Sequence changes in a minibinder against a bacterial cysteine dioxygenase

The starting design is a 66-residue minibinder that lays its first strand alongside a strand of bacterial cysteine dioxygenase. All structures and binding outcomes described here are computed, not measured.

Target sequence: MSNLAYQNESTYTLQQLAADVEAIVANEQEQANIVAATEPLLERFLAANSLPEEYCQPAPGRITTEHKEFTLYRLHRGPEDCFNIMAAIWPPGGSSGVHDHAGKWVVEGVYRNQLRTIRYKRLDDGTHTGHAELKETASLDLHPGDVSHVLSPNEEVHDFINQASEPVVSVHIYGGDIQV

Starting design: MPENVREDEEPRSPQGVFALVAEEYPGADIIAIEFYEDEDGNLYVVVVFIDEDGEERVEVYRYRRR

Predicted complex (target, then binder):
Amino acid sequence: MSNLAYQNESTYTLQQLAADVEAIVANEQEQANIVAATEPLLERFLAANSLPEEYCQPAPGRITTEHKEFTLYRLHRGPEDCFNIMAAIWPPGGSSGVHDHAGKWVVEGVYRNQLRTIRYKRLDDGTHTGHAELKETASLDLHPGDVSHVLSPNEEVHDFINQASEPVVSVHIYGGDIQV
Amino acid sequence: MPENVREDEEPRSPQGVFALVAEEYPGADIIAIEFYEDEDGNLYVVVVFIDEDGEERVEVYRYRRR
Repeated sequence: MSNLAYQNESTYTLQQLAADVEAIVANEQEQANIVAATEPLLERFLAANSLPEEYCQPAPGRITTEHKEFTLYRLHRGPEDCFNIMAAIWPPGGSSGVHDHAGKWVVEGVYRNQLRTIRYKRLDDGTHTGHAELKETASLDLHPGDVSHVLSPNEEVHDFINQASEPVVSVHIYGGDIQV
Repeated sequence: MPENVREDEEPRSPQGVFALVAEEYPGADIIAIEFYEDEDGNLYVVVVFIDEDGEERVEVYRYRRR
């Protein structure tokens, strides 16, 4: 006989995640409070294995070359873009490149296989033209179910890389309005 | 090499892509974004979205990482 109590503890859908995140952002203003409340929800979602398979594969027929870095799907658009939930698919060797998050918070985690994250600190005093100077501050491997967050501006610069031979799937919750 | 690349607009983040699409296609609903690097190291982003008339569209932008 299956144990129904364990099955109930493992269910958590994208729709439930989106509703719970909406409630958090409606009642919290500080990034640190938002990410602290959201991380356990994303952990629960990743553990439930609830992401539809159609979002675990690259979009068909748009780019046919083998040089794809990664694909993003929008899974959910929060009211007035106050947050967005995205899936990312990383082919072998794919990377995001070093980037920031435009002053927004992010909570993200790995759904399938392993993704490396590298964190950076800006060394410039804000007077540089063109390119910032960066120092790597952390490097770690994220496994399925692992989550992390980004708080702007102090933690906002990082890179993701799939160094393995299998595709990686990750889920990302971005804060804020895309027009900000 | 992708066709119909918009070379004068270079997003640096997913939010930047949303802004470019929203400027040209008010009411657009982005459903997918794909990042591509060609053999010469040029970076591109492909945006798949539903326009305000309900039509699926695909636009390609030159992409720049910082």

Binder I31, I33, F35 and E37 pair through backbone hydrogen bonds with the target stretch from R74 to H67. Binder D29 and E56 form salt bridges with target R74 and R62, and helix residue F18 rests on target I178. Each step modifies the reference, the best design so far, and is compared with it.

Step 1 changes I to V at position 50, a second-strand residue with no lasting target contact. After this change, the binder is predicted to match the reference in affinity. Valine makes no contact either, and probably suits the strand just as well. The starting design remains the reference.

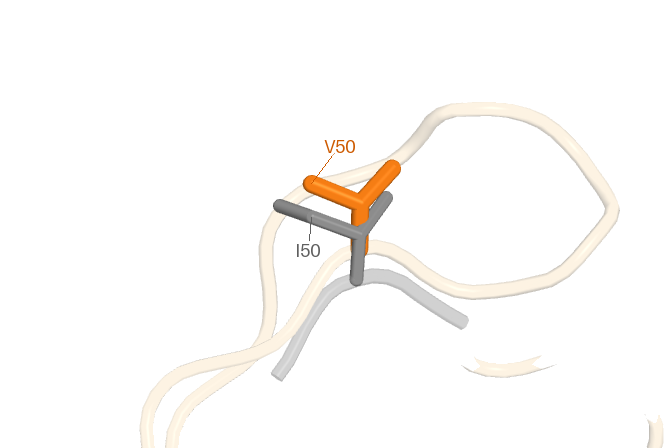
I to V at binder position 50, with no target residue near enough to draw; close-ups show the old side chain in gray, the new in orange and target residues in blue. In every panel, a dashed line is a polar contact in that particular model; the text follows the consensus of the predictions, so the two can differ.

Step 2 changes I to D at position 30 and Y to D at position 36, both in the first strand. I30 makes a backbone hydrogen bond to target R74, and Y36 lies against target I63. What the pair produces is weaker predicted binding, and it is dropped. The binder can no longer be placed reliably. Aspartate is charged and a poor strand former, so it may disrupt the pairing, though neither change is isolated.

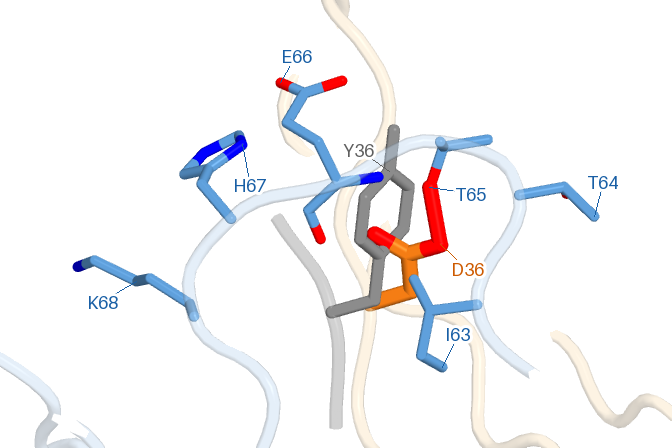
Y to D at binder position 36, with target residues I63 to K68.

Step 3 changes I to M at position 30, the residue bonded to target R74, and Y to M at position 63, which makes no persistent contact from the third strand. The variant's modelled grip is looser than before, so the reference stands. M30 leans on R74 without the hydrogen bond, and M63 stays off the target. The binder moves, bringing F18 onto target M86 but breaking the backbone bond from F35 to target E69. Poorer strand pairing may explain the loss.

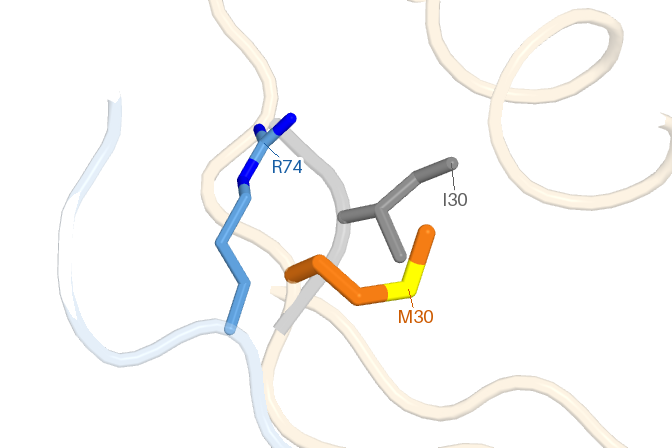
I to M at binder position 30, with target R74.

Step 4 changes Y to R at position 63, where the tyrosine has no regular target partner. Due to this change, the predicted interaction is reinforced, and the variant becomes the reference. R63 hydrogen bonds to the backbone of target S96. The binder also repositions, so that its S13, P14 and Q15 meet target H101, Y174 and K104, respectively. The long arginine may help draw in this second contact patch.

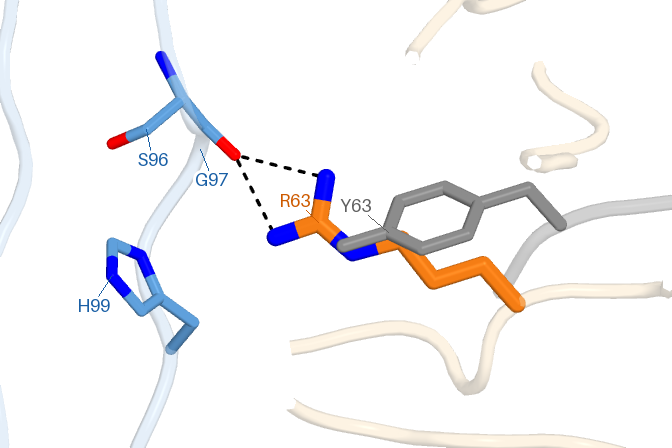
Y to R at binder position 63, with target S96, G97 and H99.

Step 5 alters the binder by A to T at position 28 and Y to R at position 44. Loop residue A28 makes a backbone hydrogen bond to target R77, while Y44 grazes target T65. The computed grip is thereby loosened, and neither change is kept. In a shifted pose, T28 only brushes target R74 and R77, and R44 finds no partner. The lost hydrogen bond is one plausible cause.

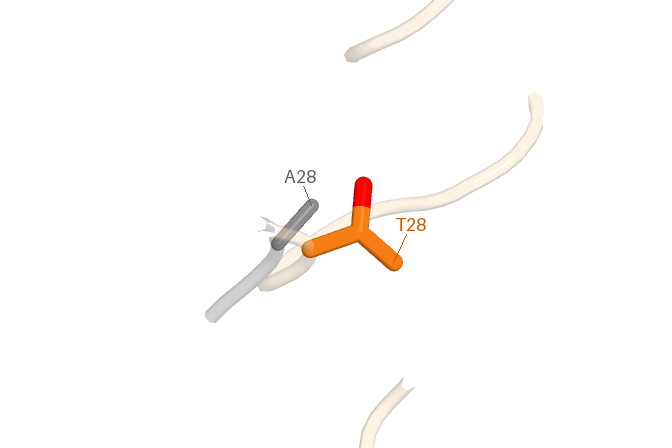
A to T at binder position 28, with no target residue near enough to draw.

Step 6 changes V to T at position 58, in the third strand and without sustained target contact. The variant is predicted to behave as an equivalent binder, leaving the reference in place. Threonine likewise stays clear, and its valine-like shape probably keeps the strand intact.

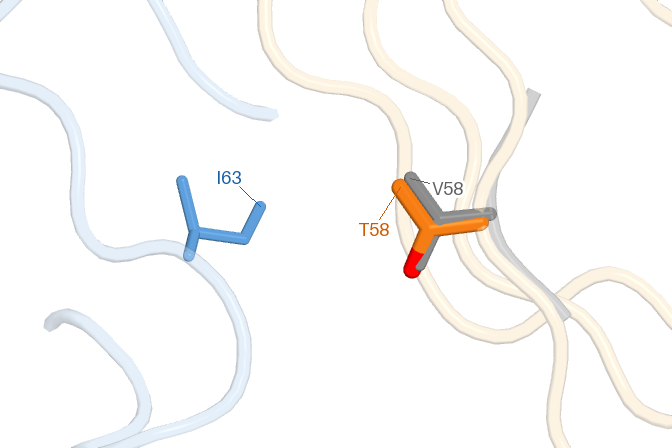
V to T at binder position 58, with target I63.

Step 7 changes I to V at position 31, whose backbone pairs with that of target R74. After this change, the expected affinity is on a par with the reference, which is retained. V31 makes the same bond, suggesting that the extra carbon of isoleucine contributes little.

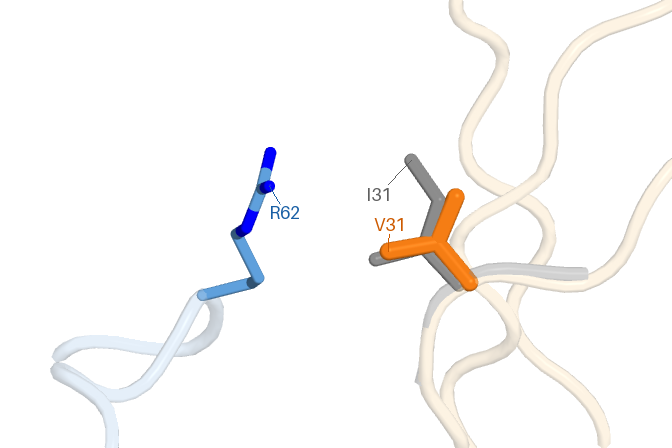
I to V at binder position 31, with target R62.

Step 8 changes I to N at position 33, whose backbone pairs with that of target L72. The result is much weaker predicted binding, and the change is discarded. N33 keeps the backbone bond and binder E34 gains a hydrogen bond to target T71. However, the pose moves, pulling binder S13 off target H101 and binder P14 off target L72 and Y174. A polar amide probably fits badly beside the nonpolar target residues L72, M86 and I178.

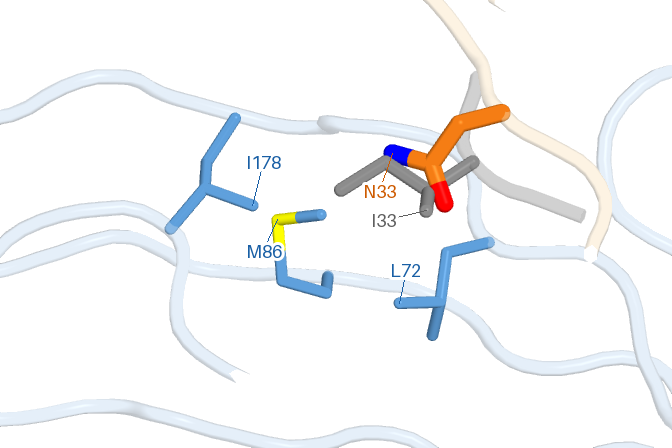
I to N at binder position 33, with target L72, M86 and I178.

Step 9 changes S to A at position 13 and G to A at position 16. S13 sits against target H101 just before the helix, and G16, within the helix, has no stable target contact. The variant's predicted grip is tighter than before, and it becomes the reference, carrying R63 along. A13 touches target A102 as well as H101, A16 makes no contact, and binder Y36 leaves target H67. Alanine may fit more snugly at 13 or steady the helix at 16; the two effects cannot be separated.

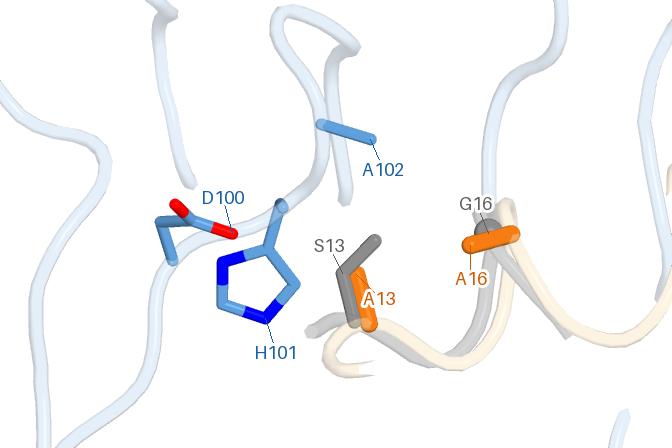
S to A at binder position 13 and G to A at position 16, with target D100, H101 and A102.

Step 10 changes Q to E at position 15 and F to N at position 35. Q15 lies against target H101, K104 and Y174 and hydrogen bonds to the backbones of target W105 and G175. F35 pairs with target E69 and F70 and also covers L72. Due to these changes, the modelled interaction is undermined, and the reference holds. E15 disengages, while N35 keeps its backbone bonds but loses L72. The binder shifts, and despite new contacts elsewhere, its P14 and F18 leave target Y174. Glutamate cannot donate hydrogen bonds as glutamine does, and asparagine lacks the nonpolar ring, so either could be responsible.

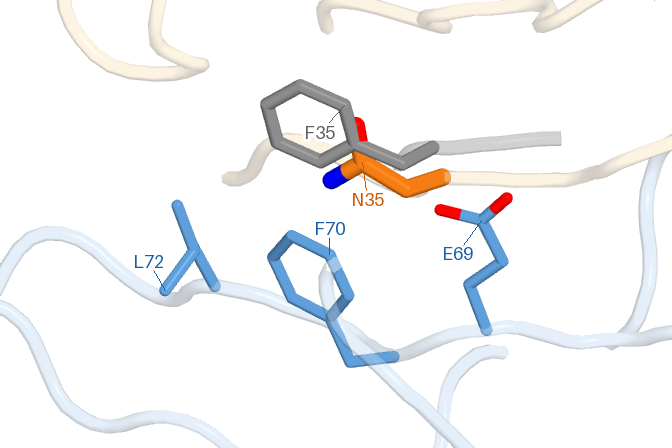
F to N at binder position 35, with target E69, F70 and L72.

Step 11 alters the binder by A to G at position 13 and I to Y at position 30. A13 touches target H101 and A102, and I30 both rests on and hydrogen bonds to target R74. The predicted grip is thereby greatly loosened, and the pair is rejected. G13 loses its contacts, and Y30 meets R74 without the bond. As the pose changes, binder Q15, F18 and F35 part from target G175, N84 and L72, respectively. Both the helix patch and the strand appear to suffer, with neither change isolated.

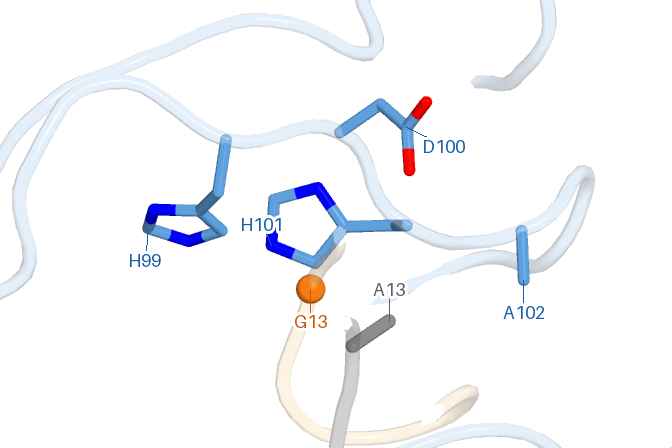
A to G at binder position 13, with target H99 to A102.

Step 12 tests I to V at position 50 in the current reference, where I50 still lies away from the target. The variant behaves, by prediction, as an equivalent binder and is not adopted. V50 again has no contact, consistent with a position outside the interface.

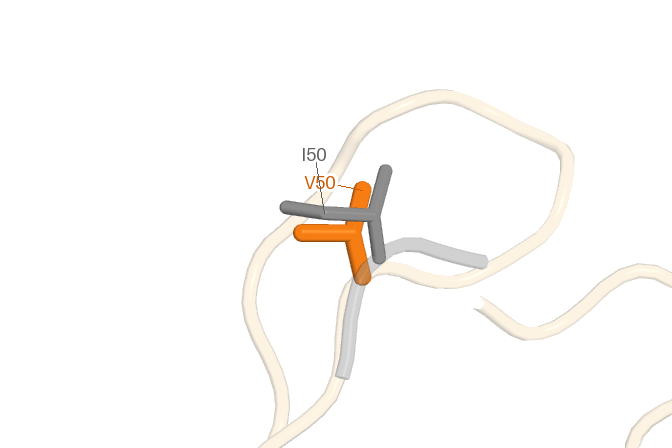
I to V at binder position 50, with no target residue in drawing range.

Step 13 changes V to Q at position 48, a second-strand residue resting on target R62. After this change, the computed affinity is about that of the reference, which stays. Q48 only skims R62, so this contact seems dispensable.

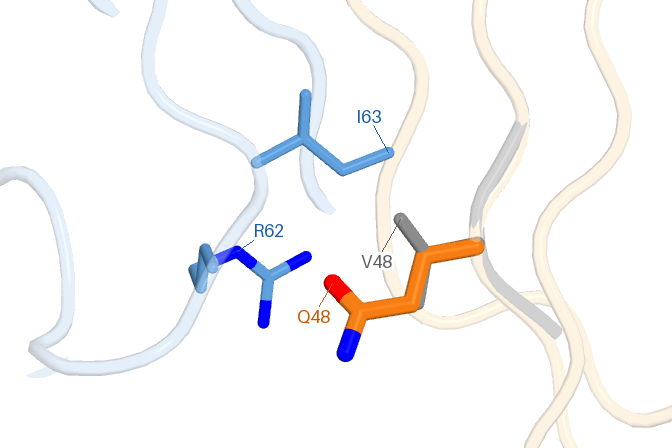
V to Q at binder position 48, with target R62 and I63.

Step 14 changes M to L at position 1, where the chain end has no settled target contact. What this produces is essentially unaltered predicted binding, and the reference is kept. L1 also stays free. Binder Y36 gains a hydrogen bond to the backbone of target R62 and binder E34 leaves target T71, with no evident net effect.

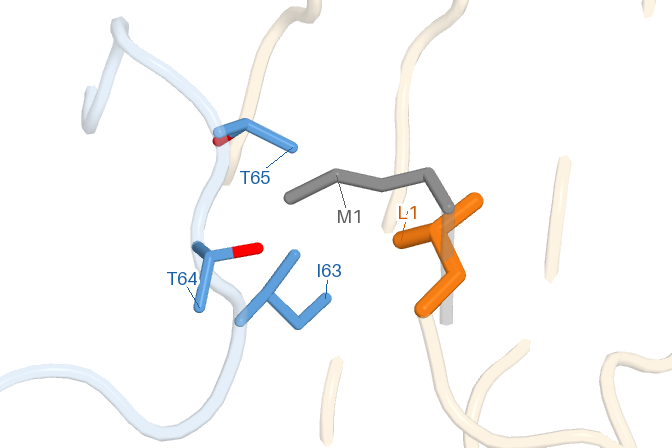
M to L at binder position 1, with target I63, T64 and T65.

Step 15 changes F to N at position 35 and E to D at position 37. F35 contacts target E69, F70 and L72, and E37 sits near the like charge of target E69. The variant's expected grip is looser than before, and it is set aside. D37 gains a backbone bond with target H67 and binder D29 a salt bridge with target R77, but N35 again loses L72. The binder shifts, taking its A13 off target H101 and its P14 off target L72 and Y174. The resemblance to step 10 points to the missing phenylalanine, although that change is never tested alone.

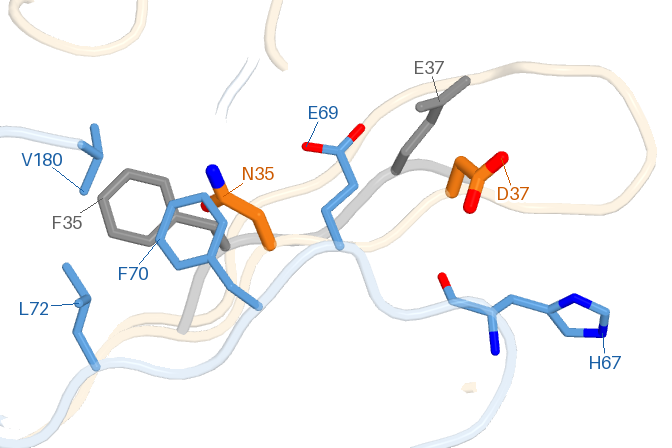
F to N at binder position 35 and E to D at position 37, with target H67, E69, F70, L72 and V180.

Step 16 changes R to Y at position 63, where the arginine now forms a salt bridge with target E69. Due to this change, the predicted interaction is strongly reinforced, and the variant becomes the reference. Y63 itself has no lasting contact, and binder V48 leaves target R62. Along the first strand, however, E34 reaches target A59, Y36 bonds to the backbone of target R62, and E37 pairs with target K68. Since the opposite change helps in step 4, the preference probably depends on the alanines added since. The contacts do not fully explain the reversal.

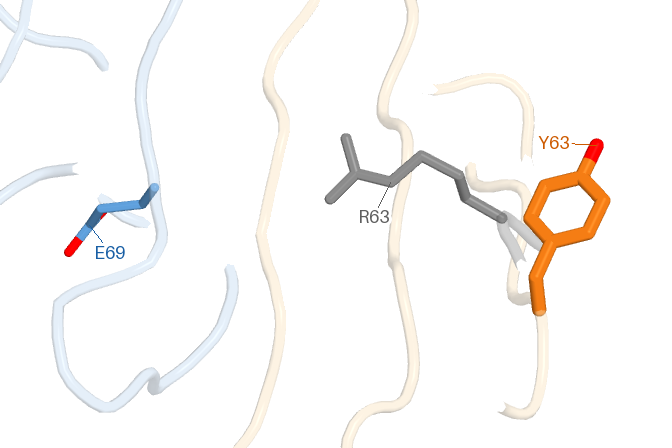
R to Y at binder position 63, with target E69.

Step 17 alters the binder by A to F at position 32, where the alanine sits against target Y73. The modelled grip is thereby loosened, and the alanine stays. F32 spreads over target A59, T71 and Y73. Binder E34 trades target A59 and R62 for a salt bridge with target K68, and binder F35 gains a backbone bond to target E69, but binder I30 loses its bond to target R74. The ring probably crowds a close-fitting part of the interface.

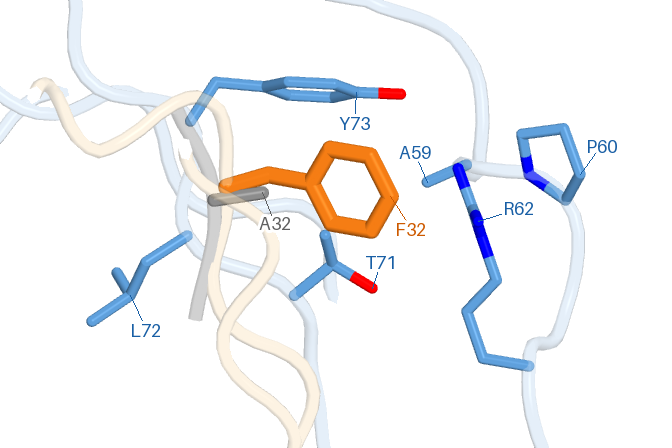
A to F at binder position 32, with target A59, P60, R62, T71, L72 and Y73.

The best design overall comes from step 16. It differs from the start only by A13 and A16, yet is predicted to bind far better, with a confidently modelled interface.

Final design: MPENVREDEEPRAPQAVFALVAEEYPGADIIAIEFYEDEDGNLYVVVVFIDEDGEERVEVYRYRRR

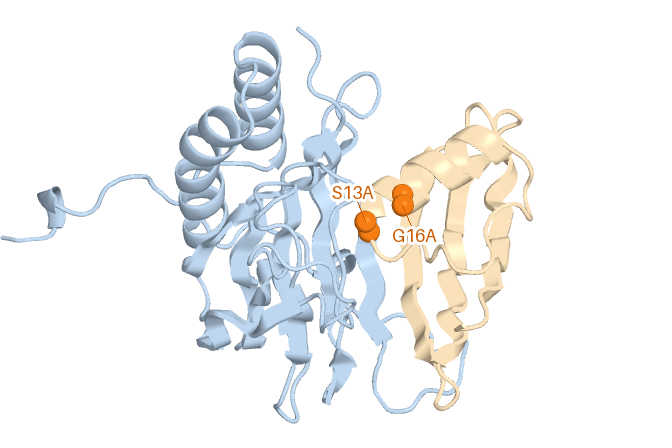
The whole final complex, with the target in pale blue, the binder in pale orange and the side chains that differ from the start as orange spheres.

The predictions favor a binder that holds this target in two places. The first is the strand pairing of binder I31, I33, F35 and E37 with target R74, L72, F70 and K68. It does best with nonpolar isoleucine at 33 and small alanine at 32, and probably needs the ring of F35 over target F70 and L72. Every tested pair that replaces I30 or Y36 fares worse, as does the pair replacing A28. Binder D29, E34 and E37 supply acidic partners for target R74, R62 and K68.

The second is the start of the helix, where binder A13 meets target H101, P14 and F18 lie against target Y174, and Q15 bonds to the backbone of target G175. The predictions favor alanines at 13 and 16 as a pair and, alongside them, tyrosine over arginine at 63. Positions 1, 31, 48, 50 and 58 tolerate the substitutions tried. They argue against asparagine at 33 and a bulky ring at 32 and, on the weaker evidence of paired changes, against asparagine at 35, glycine at 13, glutamate at 15 and aspartate at 30 or 36.